Q: What surface of the target does the binder cover?

A: It lies across strands and neighboring loops of CheW, a chemotaxis protein from Pseudomonadota. Every structure and binding effect here is a computer prediction, not a measurement.

Q: The target is: MSSNDQSPRRYLTFTLHKEVFAVPVGPIREIIEYPAVTEIPLAPEFLRGVINLRGSVVPLIDIAARFGRGPSEITWRTCVIVFEASSEDSLHQLLGIMVDTVHDVLDVDPAQVEPRPEFGTVLRTEFVAGMINRNGKFVVVLDIDKVLNSHELRRLIDQTEMNPQAEPASA

The starting minibinder, our first parent, is: MSEEEIEELREKAQILLELQDIAYEVIESPDVSEETAVKVFNPYGSILAELIEADDPELKVDYKKYRKILNRLFKKLLKVEREEQ

Here is the predicted structure of the unmutated complex.
């Protein structure tokens, strides 16, 4: 088991509701300008809709809403960070998160990524992978797999596609 | 914001404008390592973030060019990971 090679060294920082967060760069496929979004009727608030990215249907997550902080505002600075899911269940699934502004790339010694103490549960610790101390300011590292929960997203998308198409299966 | 803080941001914005095409060319070069590409990008990204936060209409921000440069950096980083396999 090669644990040393599994630790990310580079993180993209971004803002959500004026707070700075970070994710590892490895899973990122691309960053795009906020595009036209097809809303999903009756979807939870955090599932903003789907986008068409070069023919692929990509769910778009409002992660501020996922955290219970209300929907993100869309501005000229709003971006979508597109991730490639590594789950074999999902097979090449692209997922997007909307963020208020993207910032820079941090090159961080993995030993400097601090775990969050359990008494700091205000941020829903299941979504927090760690903390980076950047010149006296802590940056929260998100656990993107937990935040996106690709199984939940696939279920929601499947339900939406079945709902509009009139069901055939009632026997 | 004080007049001194505004003047400092104007100086940073001017530096950004003068260097951004060079930064793009350096990051895109196949001879530039991913480590060097990140070192070139980070001052540029940091200055841009400060300009965006200032939200001053006199400070020109080319956020589209910034995203283009950042995506080029990601492509370089991904190529290194594949070559290590």
């Amino acid at each position: 088991m090669s644990s040393n090679d599994q630790s990310p060294r580079r993180y993209l920082t971004f803002t959500l509701h004026k707070e700075v967060f970070a994710v590892p760069v490895g899973p990122i496929r691309e960053i795009i300008e906020y595009p036209a979004v097809t809303e999903i009727p009756l979807a939870p608030e955090f599932l903003r809709g789907v986008i068409n990215l070069r023919g692929s249907v990509v769910p778009l997550i409002d992660i501020a809403a996922r955290f219970g902080r209300g929907p993100s505002e869309i501005t000229w600075r709003t971006c979508v960070i597109v991730f490639e899911a590594s789950s074999e269940d999902s097979l090449h699934q692209l997922l997007g998160i909307m963020v208020d502004t993207v910032h820079d790339v941090l090159d961080v010694d993995p030993a400097q990524v601090e775990p969050r103490p359990e008494f700091g549960t205000v941020l829903r610790t299941e979504f927090v992978a760690g903390m980076i101390n950047r010149n006296g300011k802590f940056v929260v590292v998100l656990d993107i797999d937990k935040v996106l929960n690709s199984h939940e997203l696939r279920r929601l998308i499947d339900q939406t596609e079945m709902n509009p198409q009139a069901e055939p299966a009632s026997a | 914001m004080s007049e001194e803080e505004i003047e400092e941001l104007r100086e940073k914005a001017q530096i950004l404008l003068e260097l951004q095409d060079i930064a793009y060319e350096v990051i895109e070069s196949p001879d530039v390592s991913e480590e060097t590409a990140v070192k070139v990008f980070n001052p540029y990204g940091s200055i841009l973030a400060e300009l965006i936060e200032a939200d001053d209409p006199e400070l020109k921000v080319d956020y589209k060019k910034y995203r283009k440069i950042l995506n080029r950096l990601f492509k370089k980083l991904l190529k290194v990971e594949r070559e290590e396999q």

What happens on changing the binder's serine 46 to phenylalanine, phenylalanine 74 to valine and leucine 77 to tyrosine?

A: The mutant is predicted to bind more weakly and has no reliable pose. In the parent, Phe74 on helix 3 rests against the target's Leu12, Val25, Ile28 and Ile31. Valine may underfill this hydrophobic patch, though the other replacements could also matter.

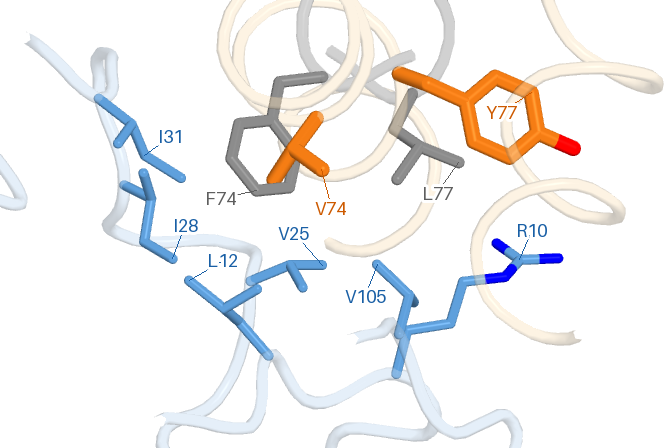
Phenylalanine 74 to valine and leucine 77 to tyrosine, overlaid near the target's Arg10, Leu12 and Ile31, with old side chains gray, new ones orange and target residues blue. Here and below, any dashes link polar atoms that lie close in one sampled model; the discussion ignores those that don't recur across predictions.

Q: And leucine 17 to histidine with arginine 67 to lysine?

A: A predicted loss, with placement uncertain. Leu17 on helix 1 has no lasting target contact, while Arg67 on helix 3 forms a salt bridge with the target's Glu33. Lysine keeps the charge but perhaps not the geometry; histidine might instead disturb the fold.

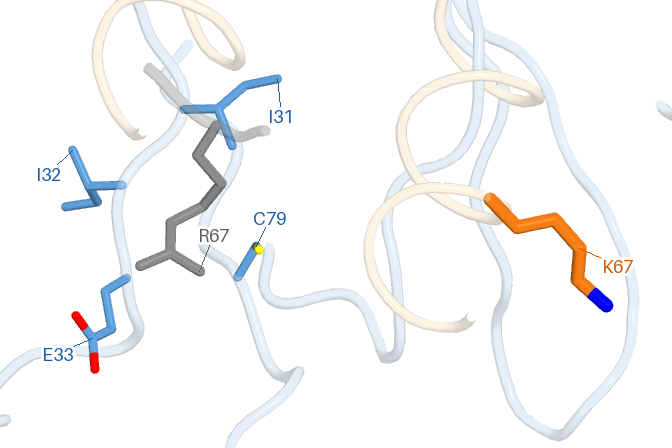
Arginine 67 to lysine, overlaid near the target's Glu33 and Cys79.

Q: What about arginine 67 to glutamate, leucine 73 to phenylalanine and phenylalanine 74 to isoleucine?

A: These are predicted to diminish binding, leaving no trustworthy pose. Glutamate could repel the target's Glu33, and isoleucine offers the hydrophobic patch less surface. Leu73 only grazes the target's Val105.

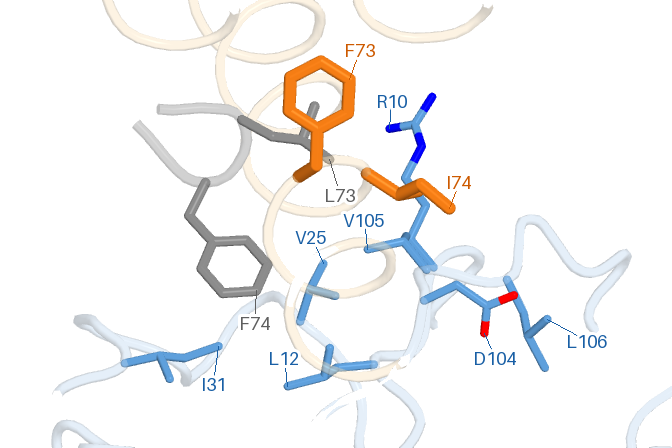
Phenylalanine 74 to isoleucine and leucine 73 to phenylalanine, overlaid near the target's Leu12, Ile31 and Val105.

Q: Threonine 36 to glutamate on helix 2, with leucine 70 to arginine on helix 3?

A: A predicted gain, making this the new parent. Position 36 stays off the target, and arginine leans on the target's Ile31 as leucine does. Elsewhere, the binder's Leu59 and Lys60 reach the target's Trp76, while its Tyr63 loses some contacts. Neither replacement clearly explains the gain.

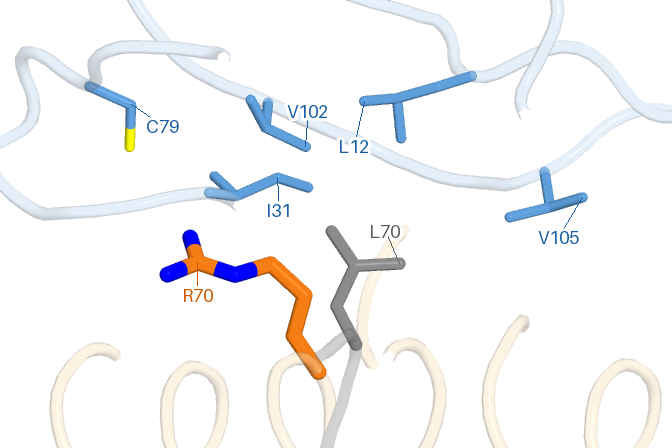
Leucine 70 to arginine beside the target's Ile31 and Val102.

Q: How do glycine 45 to lysine, tyrosine 66 to leucine and phenylalanine 74 to leucine fare?

A: The mutant is predicted to bind much more weakly, without a dependable pose. Leucine cannot reproduce Tyr66's hydrogen bonding to the target backbone at Val102 and His103. Lysine may crowd that strand, and position 74 again loses its ring.

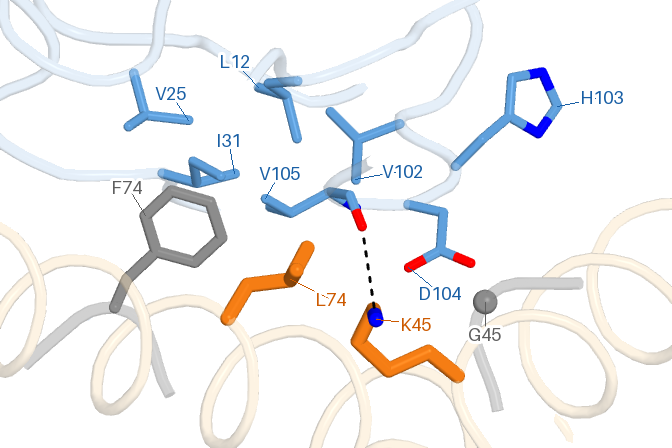
Phenylalanine 74 to leucine and glycine 45 to lysine near the target's Leu12, Ile31 and His103.

Q: Phenylalanine 41 to lysine, leucine 59 to alanine and tyrosine 66 to glutamine?

A: The predicted loss is large, and the binder's position is unclear. The parent's Phe41 on helix 2 lies against the target's Asp104, and its loop residue Leu59 against Trp76. Giving up these nonpolar surfaces, or Tyr66's reach, may be responsible.

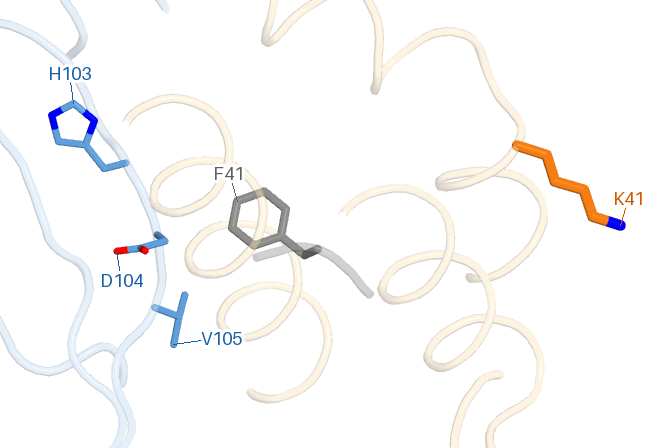
Phenylalanine 41 to lysine, overlaid near the target's Asp104 and Val105.

Q: What of serine 29 to aspartate, glutamate 34 to lysine and arginine 70 back to leucine?

A: Together they are predicted to boost binding greatly, and this mutant becomes the parent. Loop position 29 stays off the target. Position 34 on helix 2 gives up a salt bridge to the target's Arg10, and Leu70 only brushes its Val102.

The pose shifts, however: the binder's Phe41 reaches the target's Leu12, and its Glu53 hydrogen bonds to Thr15, while Leu59 and Lys60 leave Trp76. This reseating may explain the gain, but no single replacement can be credited.

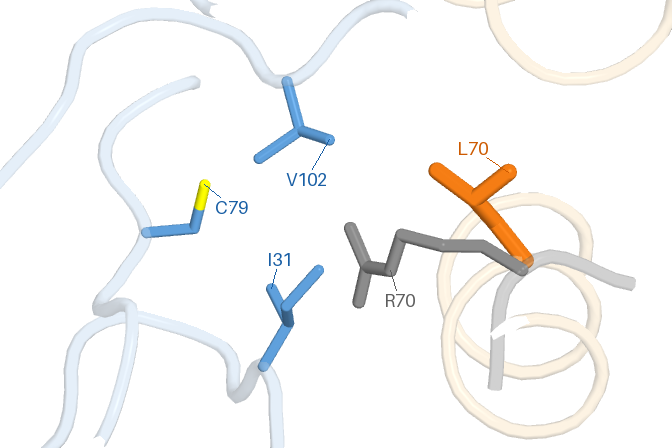
Arginine 70 to leucine near the target's Ile31, Cys79 and Val102.

Q: Asparagine 42 to tyrosine, serine 46 to methionine and tyrosine 63 to valine?

A: These bring a large predicted loss and no credible pose. On helix 2, Asn42 hydrogen bonds to the target's Val105 backbone and Ser46 to its Asp104. Bulkier residues probably cannot preserve those bonds, and valine lacks the ring that Tyr63 sets against the target's Trp76.

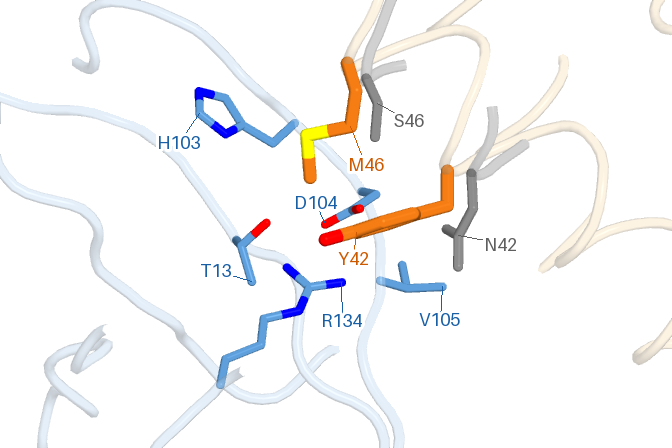
Asparagine 42 to tyrosine and serine 46 to methionine, overlaid near the target's Asp104 and Val105.

Q: And serine 46 to asparagine, tyrosine 63 to alanine and arginine 67 to glycine?

A: Predicted binding is much weaker, with placement unresolved. The parent's Arg67 pairs with the target's Glu33 and hydrogen bonds to its backbone at Trp76 and Arg77. Glycine can do neither and may loosen the helix, while alanine removes Tyr63's ring.

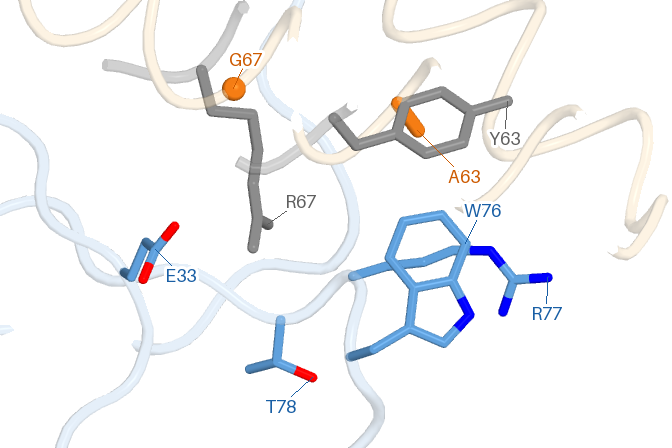
Arginine 67 to glycine and tyrosine 63 to alanine, overlaid near the target's Glu33 and Trp76.

Q: What follows from alanine 49 to valine, leucine 70 to valine and leucine 77 to tyrosine?

A: They are predicted to diminish binding sharply, and no firm pose emerges. Ala49 on helix 2 fits against the target's His103, where a branched side chain may lack room. Both leucines touch the target only lightly, so contacts say little about their part.

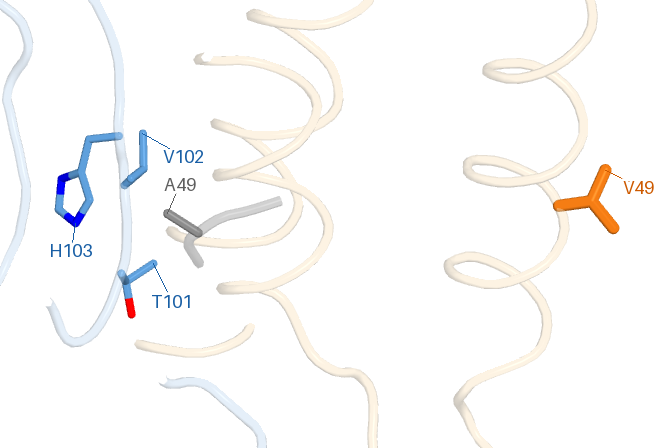
Alanine 49 to valine, overlaid near the target's His103.

Q: Lysine 34 to glutamate, serine 46 to asparagine and aspartate 55 to leucine?

A: A large predicted loss. Glu34 does not regain the target's Arg10, and Asn46 drops serine's hydrogen bond to its Asp104. In the binder's loop, Leu55 loses aspartate's salt bridge to the target's Arg77. The binder's Glu53 also releases the target's Thr15 and His103, suggesting that these polar contacts support one another.

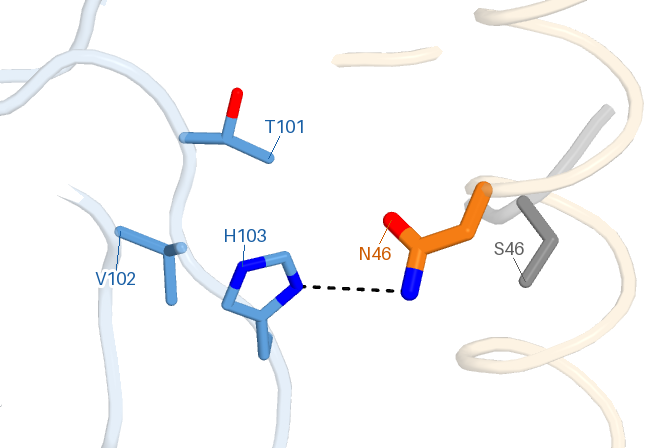
Serine 46 to asparagine near the target's His103, with the parent overlaid on the mutant's pose.

Q: Tyrosine 63 to phenylalanine, arginine 67 to glutamine and lysine 68 to arginine, all on helix 3?

A: Predicted binding is essentially unchanged, and the parent stays. Phe63 still meets the target's Trp76, so the hydroxyl appears dispensable. Gln67 loses the salt bridge to the target's Glu33, but Arg68 forms one where lysine has no lasting contact, plausibly compensating.

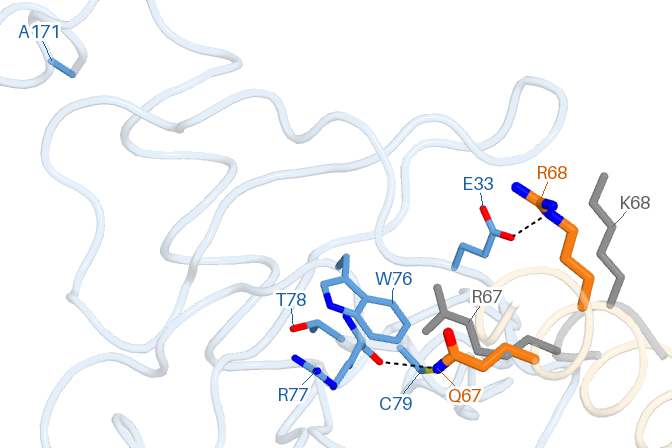
Arginine 67 to glutamine and lysine 68 to arginine near the target's Glu33 and Cys79.

Q: How about phenylalanine 41 to methionine, glycine 45 to leucine and glutamate 53 to glutamine, on helix 2?

A: This mutant is predicted to bind far more weakly and lacks a convincing pose. Methionine removes a ring from the target's Leu12 and Val105, and leucine may crowd its His103. Glutamine could weaken Glu53's hydrogen bonding to the target's Thr15, Thr101 and His103.

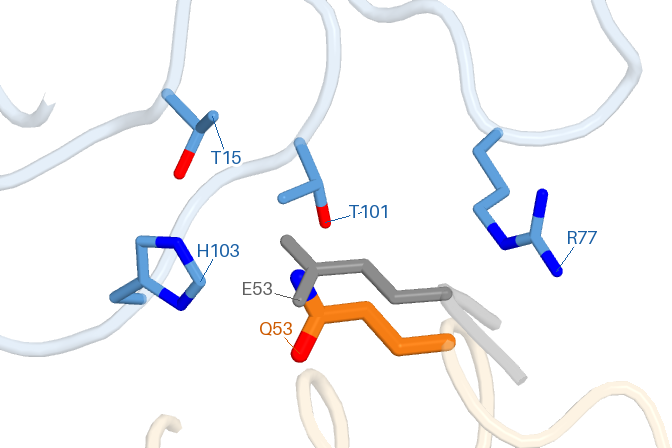
Glutamate 53 to glutamine near the target's Thr15, Thr101 and His103.

Q: Lysine 34 to valine, asparagine 42 to arginine and glutamate 81 to isoleucine?

A: A steep predicted loss, with no settled pose. Arginine may be too long for Asn42's bond to the target's Val105 backbone. Isoleucine cannot form Glu81's salt bridge from helix 3 to the target's Arg10, which Lys34 merely skims.

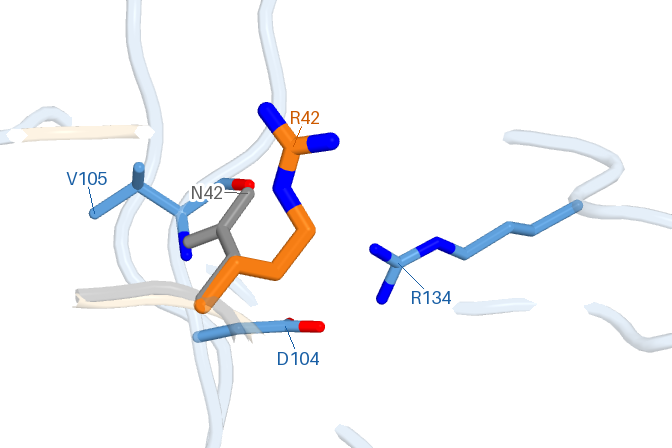
Asparagine 42 to arginine, overlaid near the target's Asp104 and Val105.

Q: Asparagine 71 to methionine with phenylalanine 74 to tryptophan?

A: The pair is predicted to diminish binding greatly. Met71 still touches the target's Ile31 but loses asparagine's hydrogen bond to its backbone. Trp74 keeps the hydrophobic patch and adds the target's Val25 and Glu30, while the binder's Lys34 nears the like-charged target Arg10. The extra contact apparently cannot offset these costs, or the larger ring itself fits poorly.

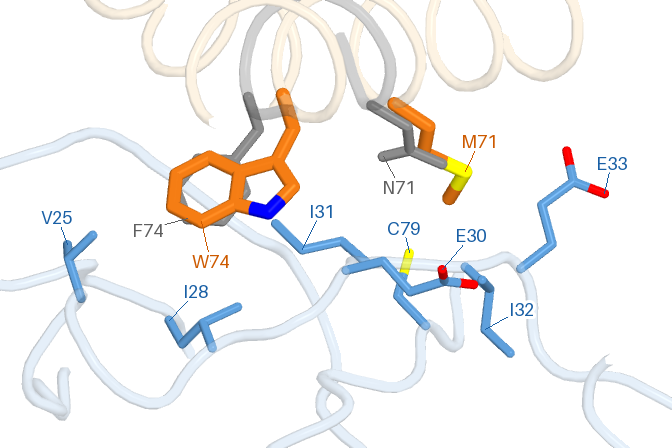
Phenylalanine 74 to tryptophan and asparagine 71 to methionine near the target's Val25, Glu30 and Ile31.

Q: Which design comes out best?

A: The parent carrying serine 29 to aspartate, glutamate 34 to lysine and threonine 36 to glutamate, with Leu70 restored. It is predicted to bind much more tightly than the start, with a confidently modelled interface.

Its sequence is: MSEEEIEELREKAQILLELQDIAYEVIEDPDVSKEEAVKVFNPYGSILAELIEADDPELKVDYKKYRKILNRLFKKLLKVEREEQ

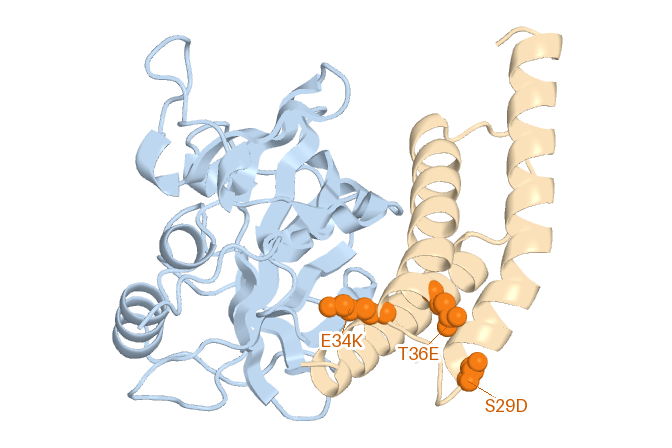
The final complex, with the target pale blue, the binder pale orange and side chains differing from the start as orange spheres.

Q: What does this target want from a binder?

A: The predictions favor phenylalanine at binder position 74 against the target's Leu12, Ile28 and Ile31, another at 41 against Leu12 and Val105, and an aromatic ring at 63 against Trp76. They favor asparagines at 42 and 71 for the target backbone, serine at 46 for its Asp104, and small residues at 45 and 49.

Among charges, they favor the binder's Glu53 by the target's Thr15 and His103, Asp55 by Arg77, Glu81 by Arg10, and an arginine at 67 or 68 for Glu33.

They disfavor resizing Phe74, crowding the target's His103 strand, and trading polar partners for hydrophobic bulk. Because replacements always come in groups, each preference remains an inference.